# Designing a minibinder for a PRC-barrel protein

A tyrosine on a helix near the target's C-terminus stands out at this site, with four side chains of the starting binder gathered around it. The target is a PRC-barrel domain containing protein from Dactylosporangium, and the 68-residue binder meets it with helices 1 and 3.

Target sequence: MFTDPYQVWQWRTGTDTAVATGTRDLGGFRVEAADRFVGTVDDSSSVLGTTCLVVDNDPWIPGRKMILPAGTVDDVDCAGRTVHLDRTSDQIRESPDYDPTTFARPHYYDQVAHYFAGTYRR

Starting binder: SKEKKAAANFLFNFLHEMMAYYGIPGLEELKRKKEEFKSGKISLEETAEYLRRKAAEVQAEVRRRAAQ

All structures and binding effects here are computed predictions, not measurements. Names such as Y109, the tyrosine above, always denote target residues, while binder residues are given by position. Each step modifies the incumbent, the best design so far.

## Step 1: A to I at position 7, M to I at 18, Q to E at 59

Problem: Is this variant predicted to strengthen or weaken binding?

Solution: To weaken it, so the incumbent stays. Originally, alanine 7 rests against V47 and L48, methionine 18 meets W9, and glutamine 59 hydrogen-bonds to the backbone of W9 and T50. Glutamate cannot donate such bonds, but the variant has no reliable pose to identify the cause.

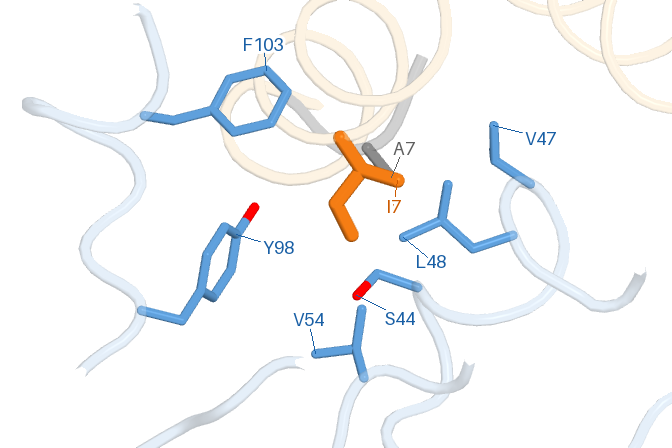
A to I at position 7 near V47 and L48, with the old side chain gray, the new one orange and target residues blue. In every panel, a dashed line is a polar contact in that particular model; a bond that most other predictions lack is treated as absent in the text.

## Step 2: A to K at position 55, Q to F at 59

Problem: Where does this variant stand relative to the incumbent?

Solution: Behind it in predicted binding, and it is dropped. Alanine 55 only grazes T50 and T51. Phenylalanine cannot make glutamine 59's hydrogen bonds, which may matter in this arrangement, though the variant cannot be placed with confidence.

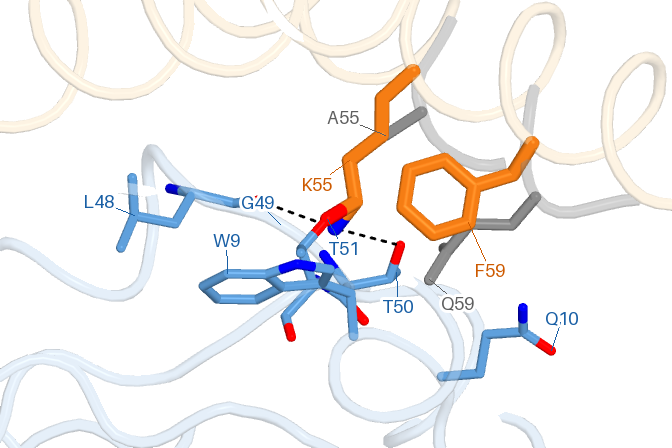
A to K at position 55 and Q to F at 59, with W9, Q10, T50 and T51.

## Step 3: F to M at position 10, Y to I at 21

Problem: Which direction does binding move?

Solution: Predicted binding stays about flat, so neither replacement is kept. Methionine 10 retains most of phenylalanine's hydrophobic neighbours, trading Y108 for Y98 and adding a backbone hydrogen bond with Y109. Position 21 goes from brushing D4 to lying against Y6.

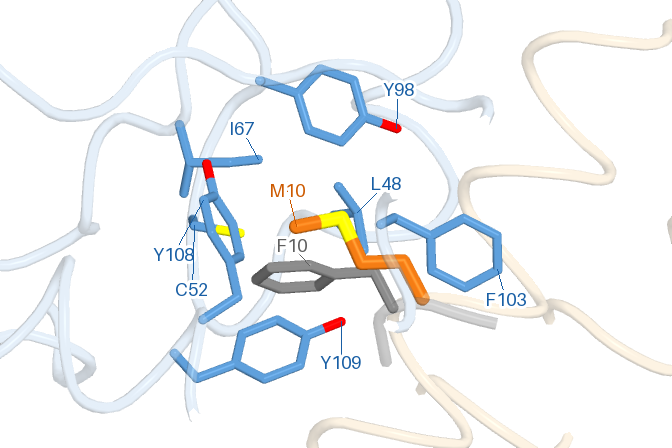
F to M at position 10, with L48, I67, Y98, F103 and Y109.

## Step 4: E to L at position 3, N to F at 13

Problem: Is binding worse or better?

Solution: Neither, by prediction, and the incumbent holds. Leucine 3 touches K65, Y98 and P100, shedding both a salt bridge to K65 and a repulsion from D42, effects that may cancel. Phenylalanine 13 keeps Y109 and adds P106.

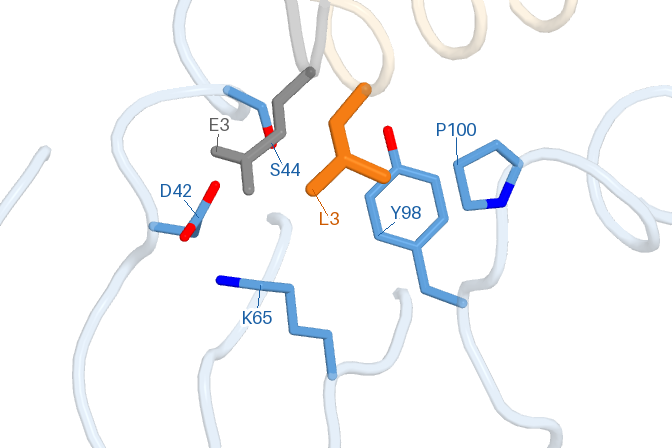
E to L at position 3, with D42, K65, Y98 and P100.

## Step 5: N to W at position 13, E to W at 17

Problem: Are these replacements worth making?

Solution: Probably not; binding is predicted to fall, and both are discarded. The original side chains each lean on Y109. Two tryptophans a turn apart may crowd it, but no dependable pose confirms this.

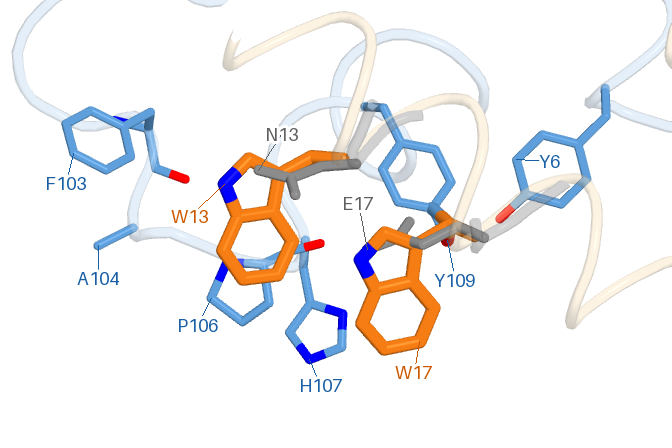
N to W at position 13 and E to W at 17, with P106 and Y109.

## Step 6: E to H at position 17, A to N at 55

Problem: Does this pair strengthen or weaken binding?

Solution: Neither; predicted binding stays about the same, and the incumbent remains. Histidine 17 keeps the Y109 contact, adds a hydrogen bond to it and reaches P106. Asparagine 55 hydrogen-bonds to T50. Glutamine 59 loses its bond to W9, perhaps offsetting these gains.

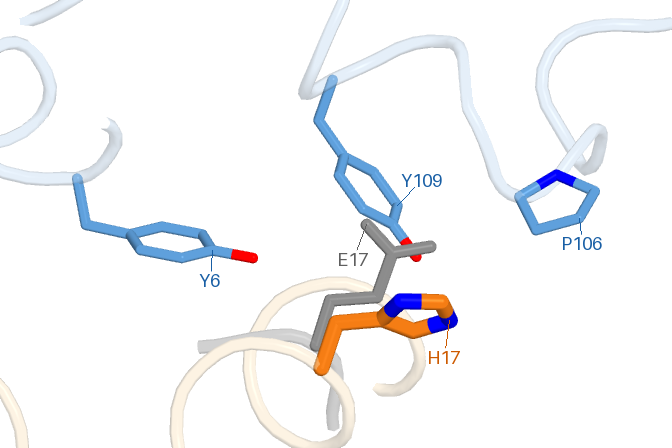
E to H at position 17, with Y6, P106 and Y109.

## Step 7: F to W at position 10, F to Q at 14

Problem: Where does this variant stand against the incumbent?

Solution: Far ahead in predicted binding, and it becomes the incumbent. The binder shifts, and tryptophan 10 trades F103 for Y98 and P100 while keeping L48, I67, Y108 and Y109. Position 14 leaves W9, T51 and Y109 to touch A104 and hydrogen-bond to the R105 backbone. Methionine 18 now reaches Y109, and tyrosine 21 meets P106 and H107.

The larger ring plausibly fills the hydrophobic pocket better while the amide suits the loop backbone, but neither replacement is tested alone.

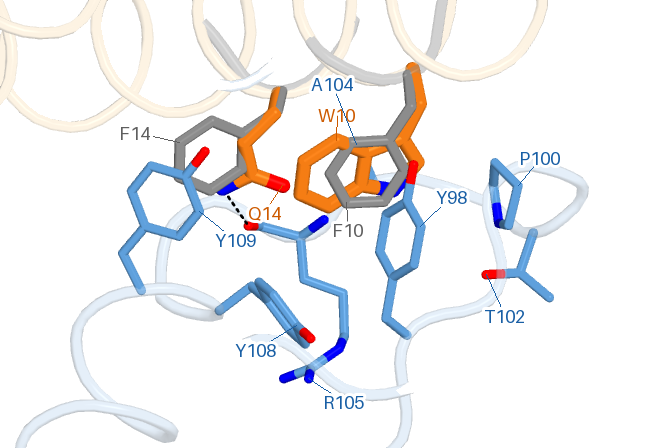
F to W at position 10 and F to Q at 14, with Y98, P100 and R105, the old binder overlaid on the new pose.

## Step 8: K to R at position 5, W to F at 10, Q to F at 14

Problem: Which way does binding move?

Solution: Downward in the prediction, so the incumbent stays. The pose shifts and the phenylalanines resume their earlier contacts, giving up Y98, P100 and the R105 bond. Position 5 makes no lasting contact either way, which points to the reversions as the cause.

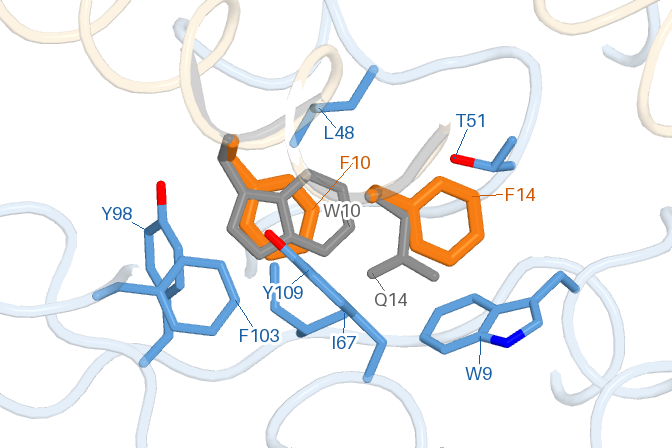
W to F at position 10 and Q to F at 14, with W9, L48 and Y109, the old binder overlaid on the new pose.

## Step 9: E to W at position 3, R to S at 63

Problem: Is binding worse or better with this pair?

Solution: It is predicted to be far worse, and the pair is rejected. Glutamate 3 pairs with K65, while arginine 63 pairs with D4 and lies against Y6. Removing both salt bridges may explain why no convincing pose emerges.

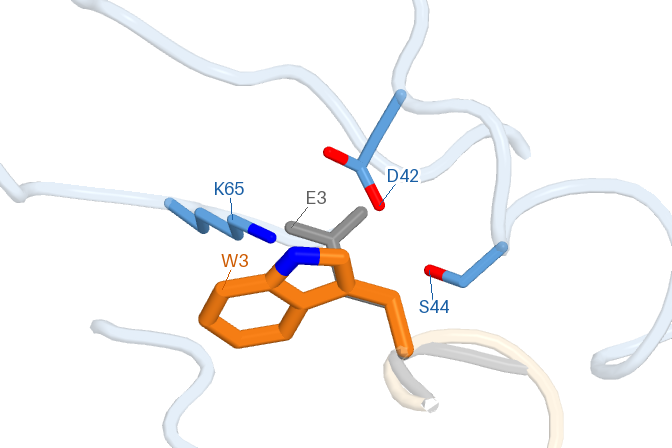
E to W at position 3, with D42 and K65, the variant overlaid on the earlier pose.

## Step 10: A to V at position 7, R to P at 63

Problem: Is this change worth it?

Solution: Probably not; predicted binding falls steeply, and the incumbent holds. Valine may crowd the spot where alanine 7 meets V47, while proline removes the D4 salt bridge and could distort helix 3. Without a trustworthy pose, both remain guesses.

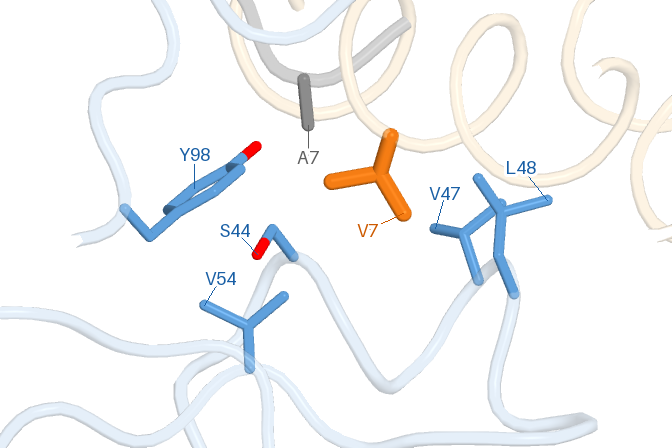
A to V at position 7, with S44, V47 and L48.

## Step 11: L to F at position 11, E to T at 17

Problem: Are these replacements predicted to strengthen or weaken binding?

Solution: To weaken it greatly, so neither is kept. Position 11 adds V47 and T51 to its L48 contact, and position 17 moves from A104 and P106 to Y6 and Y109. The shifted binder loses tryptophan 10's contact with P100 and glutamine 14's bond to R105, likely outweighing the additions.

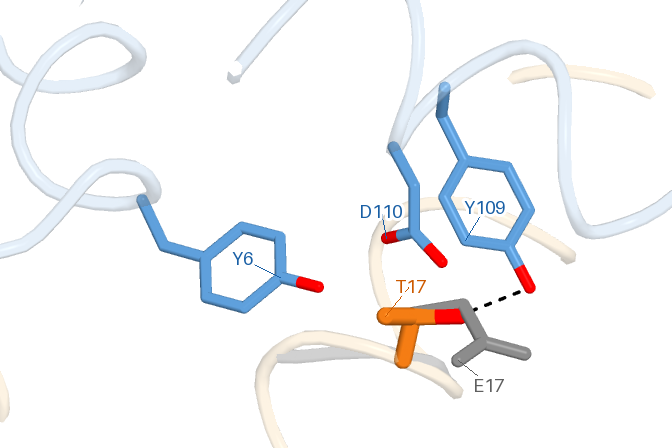
E to T at position 17, with Y6 and Y109, the old binder overlaid on the new pose.

## Step 12: N to Y at position 13, A to K at 55, Q to F at 59

Problem: How does this variant compare with the incumbent?

Solution: It is ahead in predicted binding, and all three replacements carry forward. Position 13, previously skimming A104, now rests on P106. Lysine 55 spans a gap that alanine did not, hydrogen-bonding to T51 and the L48 backbone and touching Y109. Position 59 extends from Y109 alone to Y6 and W9 as well, although tyrosine 21 loses its loop contacts.

Two of these replacements lowered predicted binding in step 2. The pose adopted since then may suit them better, or tyrosine 13 may make the difference.

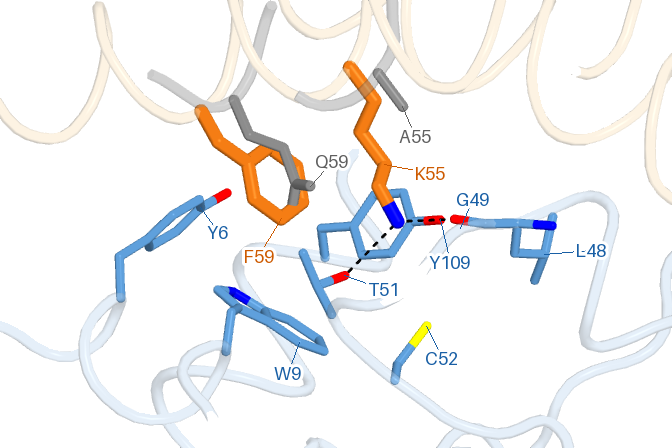
A to K at position 55 and Q to F at 59, with Y6, W9, L48, T51 and Y109.

## Step 13: E to Q at position 17, F to K at 59

Problem: In which direction does binding go?

Solution: Sharply downward, by prediction, and the variant is dropped. Glutamate 17 touches P106, and phenylalanine 59 sits among Y6, W9 and Y109. Swapping that ring for a charge seems the likelier cause, though the variant's placement is uncertain.

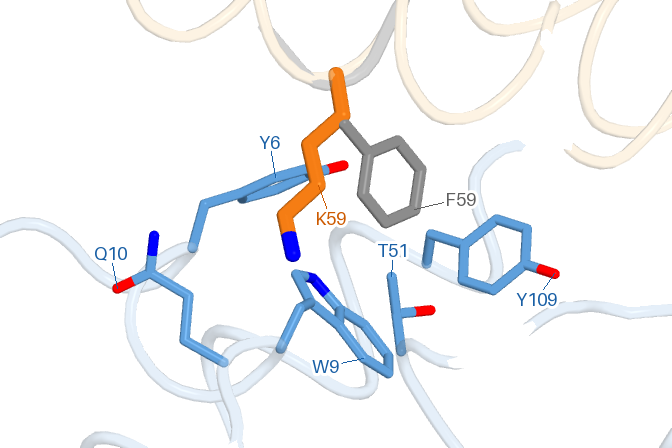
F to K at position 59, with Y6, W9 and Y109, the variant overlaid on the earlier pose.

## Step 14: A to L at position 7, A to L at 48, K to A at 55

Problem: Is binding worse or better here?

Solution: Modelled binding is far worse, so the incumbent stays. Leucine 7 reaches beyond V47 to S44, L48, V54 and F103, while position 48 still meets V47. Alanine 55 touches T50 but lacks lysine's hydrogen bonds. The binder shifts, possibly pushed by the added bulk, and tryptophan 10 loses Y98 and P100.

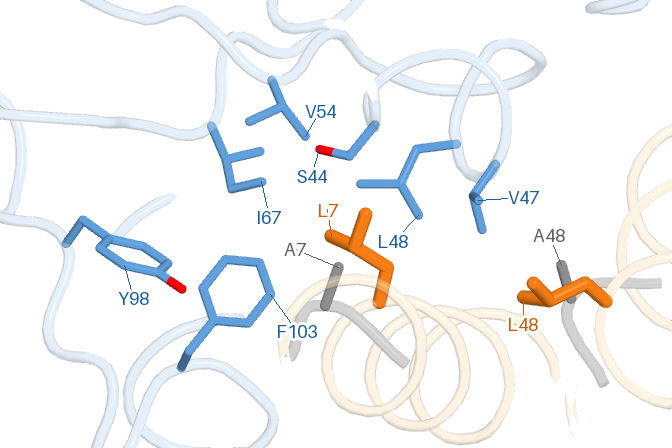
A to L at positions 7 and 48, with V47, L48, V54 and F103.

## Step 15: K to R at position 5, L to M at 11

Problem: Is this pair worth making?

Solution: Probably, yes; a gain in binding is predicted, and both are kept. Methionine 11 holds L48 and exchanges Y109 for V47, while tryptophan 10 releases L48. Position 5 still has no stable contact, so methionine's flexible fit is the likelier, though unisolated, explanation.

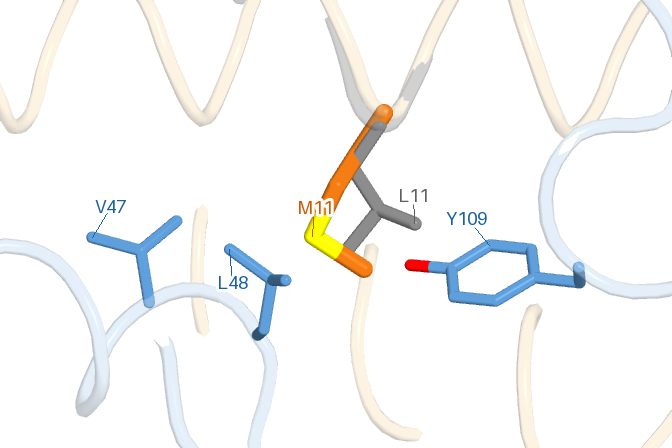
L to M at position 11, with V47, L48 and Y109.

## Step 16: E to S at position 3, Y to F at 21

Problem: Does this variant strengthen or weaken binding?

Solution: Neither; predicted binding hardly changes, and the incumbent remains. Glutamate 3 now only brushes S44 and K65, whereas serine hydrogen-bonds to D42. Either ring at position 21 lies against H107, suggesting the hydroxyl matters little here.

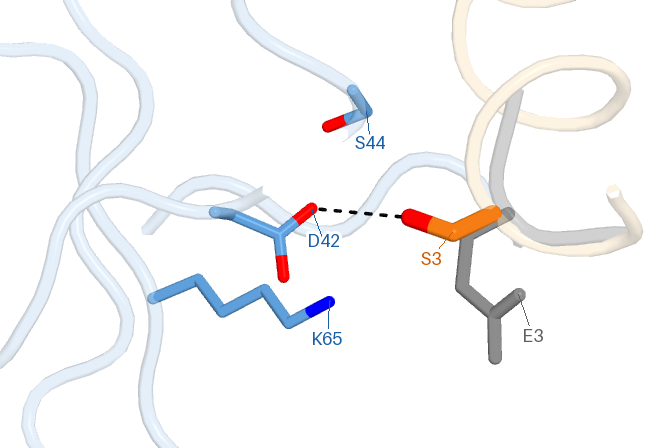
E to S at position 3, with D42, S44 and K65.

## Step 17: K to E at position 2, E to S at 3

Problem: Where does this variant stand relative to the incumbent?

Solution: About level in predicted binding, and it is not adopted. Neither side chain at position 2 holds a target contact. Serine 3 again bonds to D42 without evident benefit.

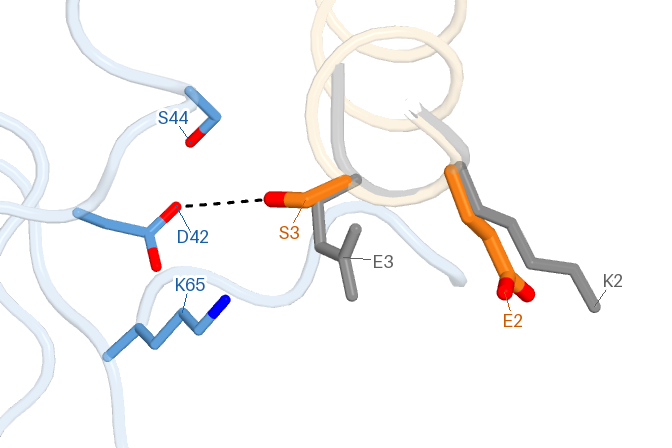
K to E at position 2 and E to S at 3, with D42, S44 and K65.

## What this target wants

The best design comes from step 15, carries the replacements of steps 7 and 12, and is predicted to bind far better than the start.

Final binder: SKEKRAAANWMFYQLHEMMAYYGIPGLEELKRKKEEFKSGKISLEETAEYLRRKKAEVFAEVRRRAAQ

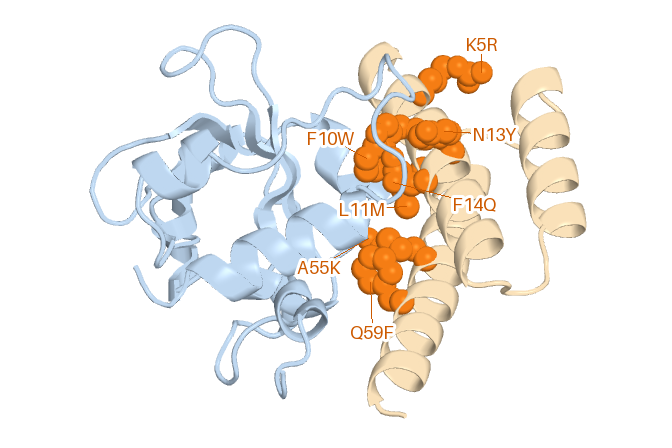
The final complex, with the target pale blue, the binder pale orange and side chains that differ from the start as orange spheres.

On helix 1, the predictions favor tryptophan at position 10 among I67, Y98, P100, Y108 and Y109, paired with glutamine at 14 to hydrogen-bond to the backbone of R105, H107 and Y108. They also favor flexible, hydrophobic methionine at 11 against V47 and L48, and tyrosine at 13 beside F103 and P106.

On helix 3, they favor lysine at 55 reaching L48 and T51, an aromatic ring at 59 among Y6, W9 and Y109, and arginine at 63 opposite D4.

Because replacements came in groups, the warnings are tentative. The predictions argue against enlarging alanine 7, placing phenylalanine at 11, pairing tryptophans at 13 and 17, putting a charge at 59, or removing arginine 63.